# Swapping side chains on a minibinder for a LysR family regulator

The target is a LysR family transcriptional regulator from Alphaproteobacteria.

Target sequence: MEMFQVRYVLAAAKMLNFTKAATDCNVSQPALTKAVKTLEGELGAPLFHREGKRVLLSEFGRSILPHLQQIMQEAMQPGRHPFARA

Starting binder: MEEERRVIVILAVRKKNGLAPGSAKARGTKKEAERAIRKAFEEAKEKYIVDEEVEKRFEKQLEKALN

In silico complex, binder last:
Amino acid sequence: MEMFQVRYVLAAAKMLNFTKAATDCNVSQPALTKAVKTLEGELGAPLFHREGKRVLLSEFGRSILPHLQQIMQEAMQPGRHPFARA
Amino acid sequence: MEEERRVIVILAVRKKNGLAPGSAKARGTKKEAERAIRKAFEEAKEKYIVDEEVEKRFEKQLEKALN
Repeated sequence: MEMFQVRYVLAAAKMLNFTKAATDCNVSQPALTKAVKTLEGELGAPLFHREGKRVLLSEFGRSILPHLQQIMQEAMQPGRHPFARA
Repeated sequence: MEEERRVIVILAVRKKNGLAPGSAKARGTKKEAERAIRKAFEEAKEKYIVDEEVEKRFEKQLEKALN
């Protein structure tokens, strides 16, 4: 789990639009989509459902967002890496 | 030097009526954190359906979190 993957998922969850989330993160939409899919694989379930161009949070996606937000908050502490190597 | 680490593992685990986030968080030395996370995972096996795929995801996340 990489911090950029968490950031991209949180942006996608906020905007429910992968194009807008990608713009917000200053990356291409394919890069954002790949990161989202990689994190979904690591967690073991989809976070989003697609209906054509519409993006919706899955039930699992809604339940895990607080956990991802907590990970992001802990990673933002100055002078500490979330998974630092000694 | 300080060896204290914060480790978190988050997985989709199956319960009666769908998927839920299963998470465990620990801090301490690498070995202390690993032991605590593994204990939490074994306890979760008593309450959730944990198949081989979930176990593989757990091991991979834990390895990354410790390194």

Every structure here is a computed model, and every binding outcome is a prediction drawn from those models, not a measurement.

## 1. A40K

Problem: Binder A40, in the first helix, has no lasting contact with the target. Does A40K matter?

Solution: Predicted binding is essentially unchanged. The lysine finds no partner either, and the starting design remains the baseline.

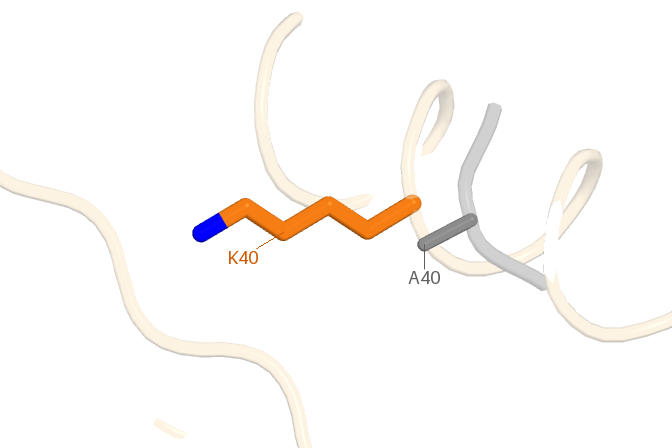
A40K, with no target residue near enough to draw; close-ups show old side chains in gray, new ones in orange and target residues in blue. Here and below, any dashes link polar atoms that lie close in one sampled model; some don't hold up in repeat predictions, and the text doesn't count them.

## 2. R6E/A12R/K25R

Problem: On the binder's strands, R6 lies near the like-charged target R80, A12 forms a backbone hydrogen bond with target L43 and rests against G44 and F60, and K25 salt-bridges target E74. What does R6E/A12R/K25R do?

Solution: It is predicted to weaken binding, with no reliable placement on the target. Arginine may crowd alanine's spot, but the swaps cannot be separated.

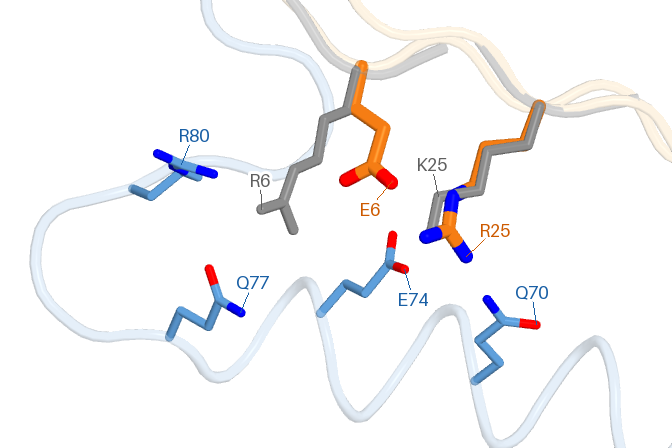
K25R and R6E overlaid on the earlier pose, with target Q70, E74, Q77 and R80.

## 3. I10V

Problem: Binder I10, on the first strand, nestles against target L43, I64 and H67. What happens when I10V trims a carbon?

Solution: Expected binding stays level, so the baseline stands. The pose shifts, and valine meets target M1, L43 and I64, perhaps making up for the lost H67 contact.

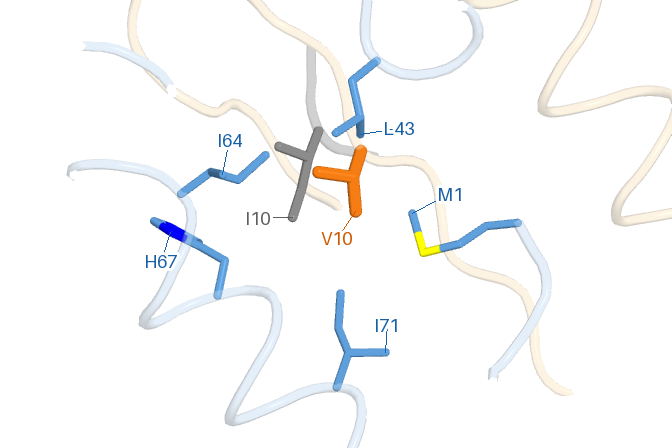
I10V with target M1, L43, I64, H67 and I71.

## 4. I10V/A12R/R57G

Problem: Binder R57, in the second helix, hydrogen-bonds to the backbone of target G41 and leans on G44. How does replacing it along with the two strand residues flanking target L43, in I10V/A12R/R57G, fare?

Solution: The variant is expected to be a weaker binder, and its pose is uncertain. I10V was harmless alone, so suspicion falls on the other two swaps.

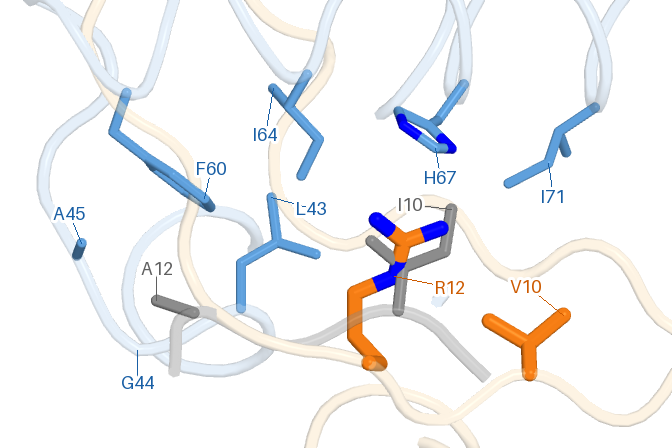
I10V and A12R overlaid on the earlier pose, with target L43, G44, A45, F60, I64, H67 and I71.

## 5. R57S

Problem: What does R57S, a small polar replacement, do to the binder's hold near target G41 and G44?

Solution: The swap is predicted to weaken binding, and no dependable pose emerges. Serine is probably too short to reach the target's backbone.

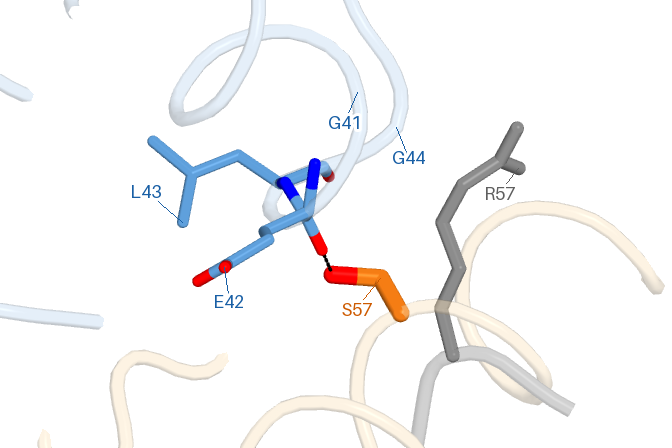
R57S with target G41, E42, L43 and G44.

## 6. R57A

Problem: Alanine suits helices. How does R57A perform at the same contact with target G41 and G44?

Solution: Weaker binding is predicted, again without a clear docking position. Helix preference apparently cannot replace arginine's reach and hydrogen bonding.

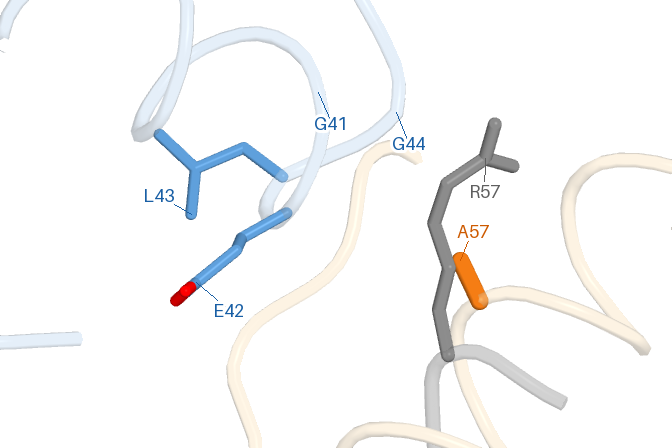
R57A with target G41, E42, L43 and G44.

## 7. A12I

Problem: Binder A12 sits against target G44 and F60 while bonding to the L43 backbone. What does the extra hydrophobic bulk of A12I bring?

Solution: This variant is expected to be a weaker binder, with no settled pose. Where two backbones approach so closely, there is probably little room for a larger side chain.

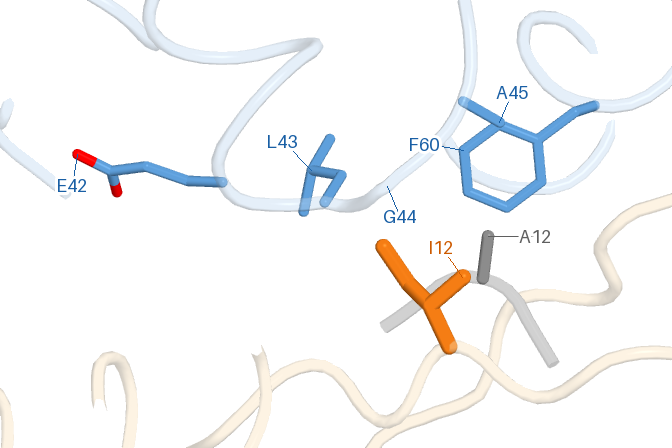
A12I overlaid on the earlier pose, with target E42, L43, G44, A45 and F60.

## 8. Q61F

Problem: Binder Q61, in the second helix, hydrogen-bonds to the backbone of target E42. How does Q61F compare?

Solution: It is predicted to weaken binding, and the model cannot place it with confidence. Phenylalanine's side chain cannot make that bond, and its bulk may suit this polar edge poorly.

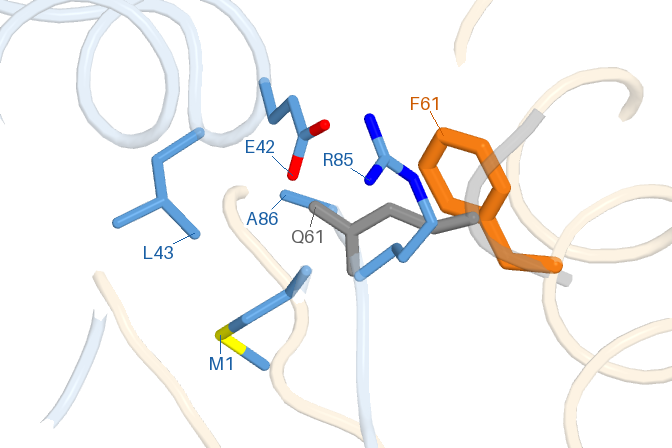
Q61F with target M1, E42, L43, R85 and A86.

## 9. L11M

Problem: Binder L11, on the first strand, only grazes target E42, L43 and F60. What does L11M change?

Solution: It is predicted to strengthen binding greatly and becomes the baseline. M11 settles against target L43, as does binder R57, while A12 loses touch with target G44. Methionine's flexible, unbranched chain probably fits where leucine's fork could not.

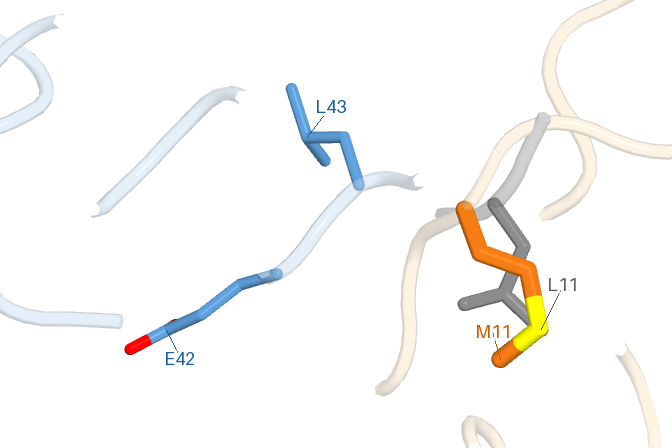
L11M with target E42 and L43.

## 10. S23Y

Problem: Binder S23, on the second strand, just brushes target H67. What comes of S23Y?

Solution: The variant is expected to be a stronger binder and is carried forward. Tyrosine lies against target H67 and I71, plausibly covering surface that serine left open. That seems to outweigh two lost contacts, binder I10 with target H67 and binder P21 with target F60.

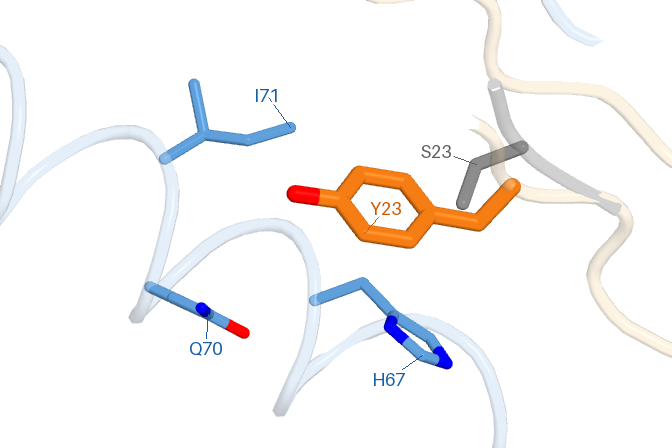
S23Y with target H67, Q70 and I71.

## 11. R6E/L19F/G22F

Problem: In this baseline, binder R6 salt-bridges target E74 and touches F83. On the second strand, L19 contacts target F60 and G22 has no regular partner. What does R6E/L19F/G22F do?

Solution: Together the swaps are predicted to strengthen binding, and all three join the baseline. E6 pairs with target R80, though it sits near the like-charged E74. F19 covers target A45 and F60, while F22 makes no stable contact. Binder I10 gains target L68 and I71, and A12 regains G44. Broader packing may help, but no single swap can claim the credit.

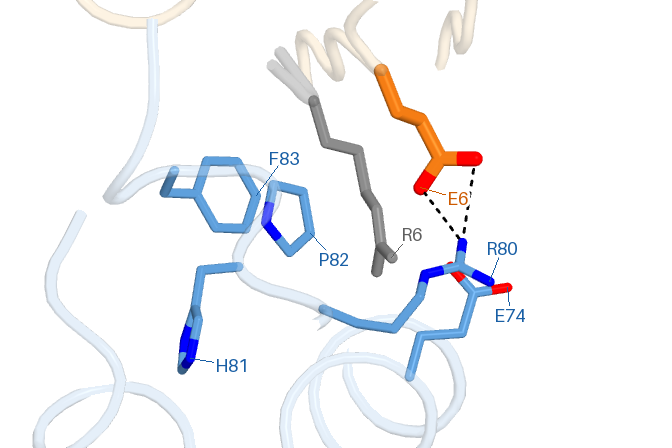
R6E with target E74, R80, H81, P82 and F83.

## 12. N67Q

Problem: The binder's last residue, N67, makes no persistent target contact. Does N67Q register?

Solution: Predicted binding holds steady. Glutamine is equally unengaged, and the swap is not kept.

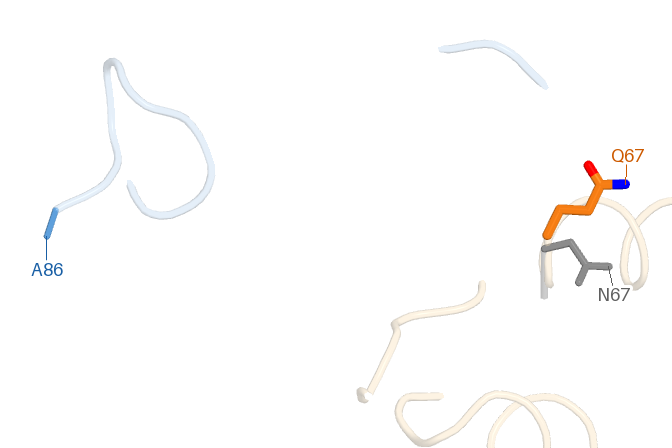
N67Q with target A86.

## 13. K15A/R57N/L66F

Problem: Binder K15, in a loop, salt-bridges target E59. R57 now bonds to the target's E42 backbone and touches G44, while binder L66 has no stable partner. How does K15A/R57N/L66F fare?

Solution: A weaker binder is expected. N57 keeps the hydrogen bond but loses G44, A15 gives up the salt bridge, and F66 adds no contact. Either loss could be responsible.

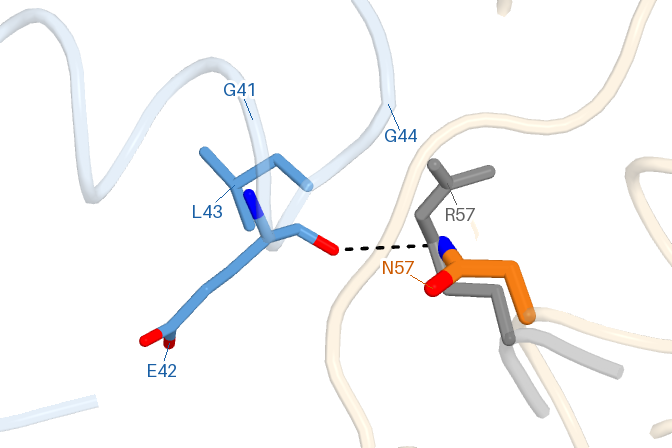
R57N with target G41, E42, L43 and G44.

## 14. E6L/A12E/P21N

Problem: Binder E6 pairs with target R80, A12 adjoins target L43, G44 and F60, and second-strand P21 rests on target S63 and I64. What follows from E6L/A12E/P21N?

Solution: The variant is predicted to weaken binding sharply. L6 loses the salt bridge. E12 keeps its backbone bond but sits against target A45 and F60, and N21 hydrogen-bonds to target S63 while touching F60 and I64. Binder I10 loses target L68 and I71, and K15 loses E59. Polar groups on a hydrophobic patch may be costly, though the blame is unresolved.

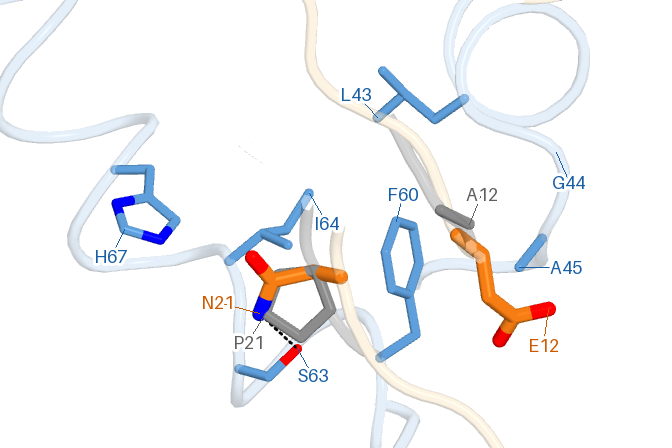
A12E and P21N with target L43, G44, A45, F60, S63, I64 and H67.

## 15. M11Y

Problem: Binder M11 lies against target L43. How does the aromatic ring of M11Y compare?

Solution: This is expected to be a much weaker binder. Y11 still touches target L43, and binder R57 gains a bond to that residue's backbone, but R57 loses target G44 and I10 loses L68. The rigid ring may disturb neighboring packing, although these modest changes hardly explain so large a drop.

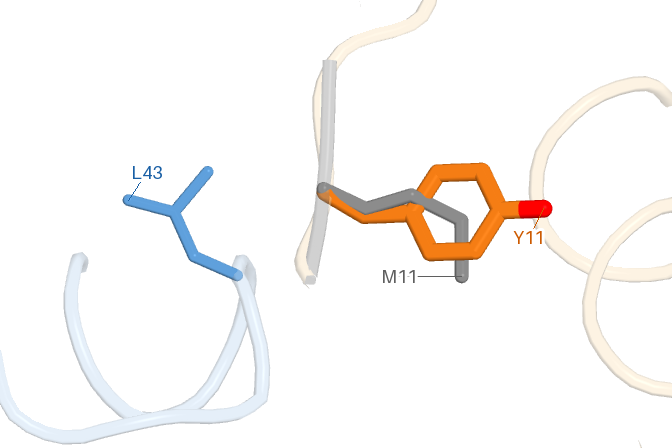
M11Y with target L43.

## 16. N17R

Problem: Binder loop residue N17 skims target E59. What does a positive charge do in N17R?

Solution: Predicted binding barely moves, and the baseline stays. Arginine forms no lasting contact, so a nearby opposite charge does not guarantee a salt bridge.

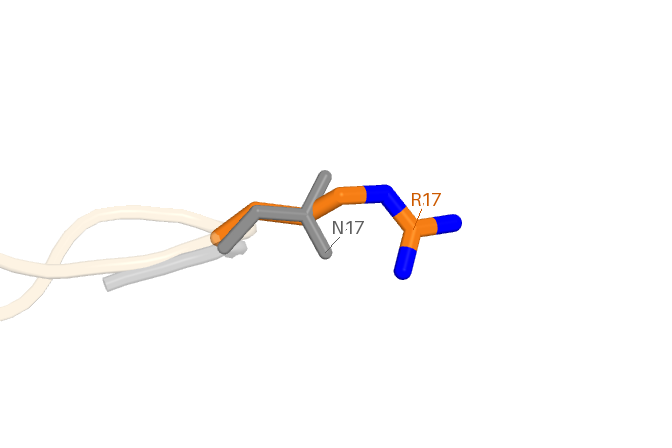
N17R, with no target residue near enough to draw.

## 17. M11L/A12P/K25M

Problem: Binder M11 and A12 both engage target L43, and K25 pairs with target E74. What is the effect of M11L/A12P/K25M?

Solution: Far weaker binding is predicted, with no trustworthy pose. Each swap could contribute: leucine undoes an earlier gain, proline lacks a backbone NH for hydrogen bonding, and methionine cannot form the salt bridge.

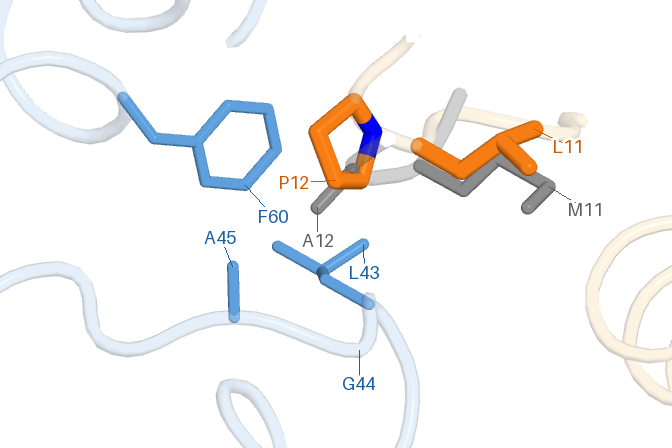
A12P and M11L with target L43, G44, A45 and F60.

## 18. Q61T/K64E/A65E

Problem: In the binder's second helix, Q61 bonds to the backbone of target E42, K64 now only grazes E42, and A65 has no regular contact. How does Q61T/K64E/A65E compare?

Solution: Expected binding is about the same, and the baseline is retained. None of the new residues holds a target contact. Q61's bond looks dispensable here, suggesting that Q61F may have suffered more from bulk.

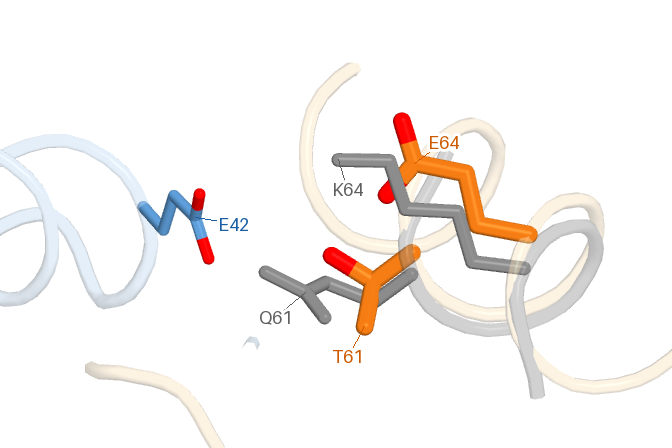
Q61T and K64E with target E42.

## 19. I8V

Problem: Binder I8, on the first strand, touches target I71. What does the smaller side chain of I8V do?

Solution: No real change in binding is predicted. Valine still reaches target I71, which probably explains the tie, and the baseline keeps isoleucine.

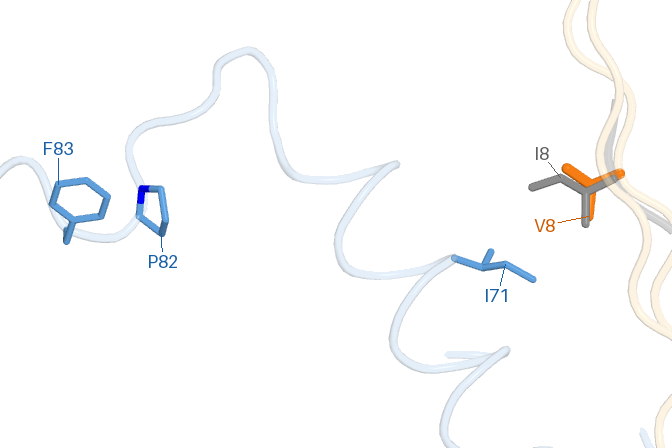
I8V with target I71, P82 and F83.

## What this target wants

The best design carries R6E/L11M/L19F/G22F/S23Y. It has a confidently modelled interface and is expected to be a much stronger binder than the start.

Final binder: MEEEREVIVIMAVRKKNGFAPFYAKARGTKKEAERAIRKAFEEAKEKYIVDEEVEKRFEKQLEKALN

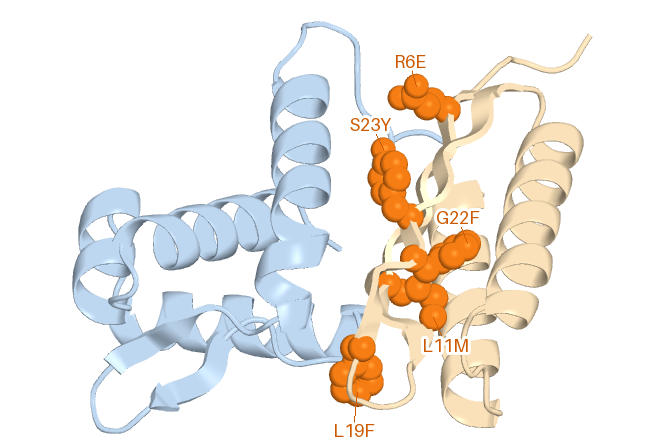
The final complex, with the target in pale blue, the binder in pale orange and side chains that differ from the start as orange spheres.

The predictions favor a hydrophobic binder face over target L43, F60, I64, H67, L68 and I71. Binder positions 8 and 10 suit branched aliphatic residues, with valine tolerated at either. Position 11 prefers flexible methionine to leucine or tyrosine, and position 23 prefers tyrosine to serine. F19 and P21 extend the packing, though neither was tested alone. Position 12 appears to need small alanine and its backbone bond to target L43, since every variant replacing it is predicted to bind more weakly.

Around that core, the models favor long, hydrogen-bonding R57 beside target E42 and G44. Binder E6, K15 and K25 pair with target R80, E59 and E74 respectively, although their individual worth is unknown. The predictions argue against shortening binder R57, enlarging A12, or placing tyrosine at 11 or phenylalanine at 61, while the swaps tried at 17, 40 and 67 make little difference.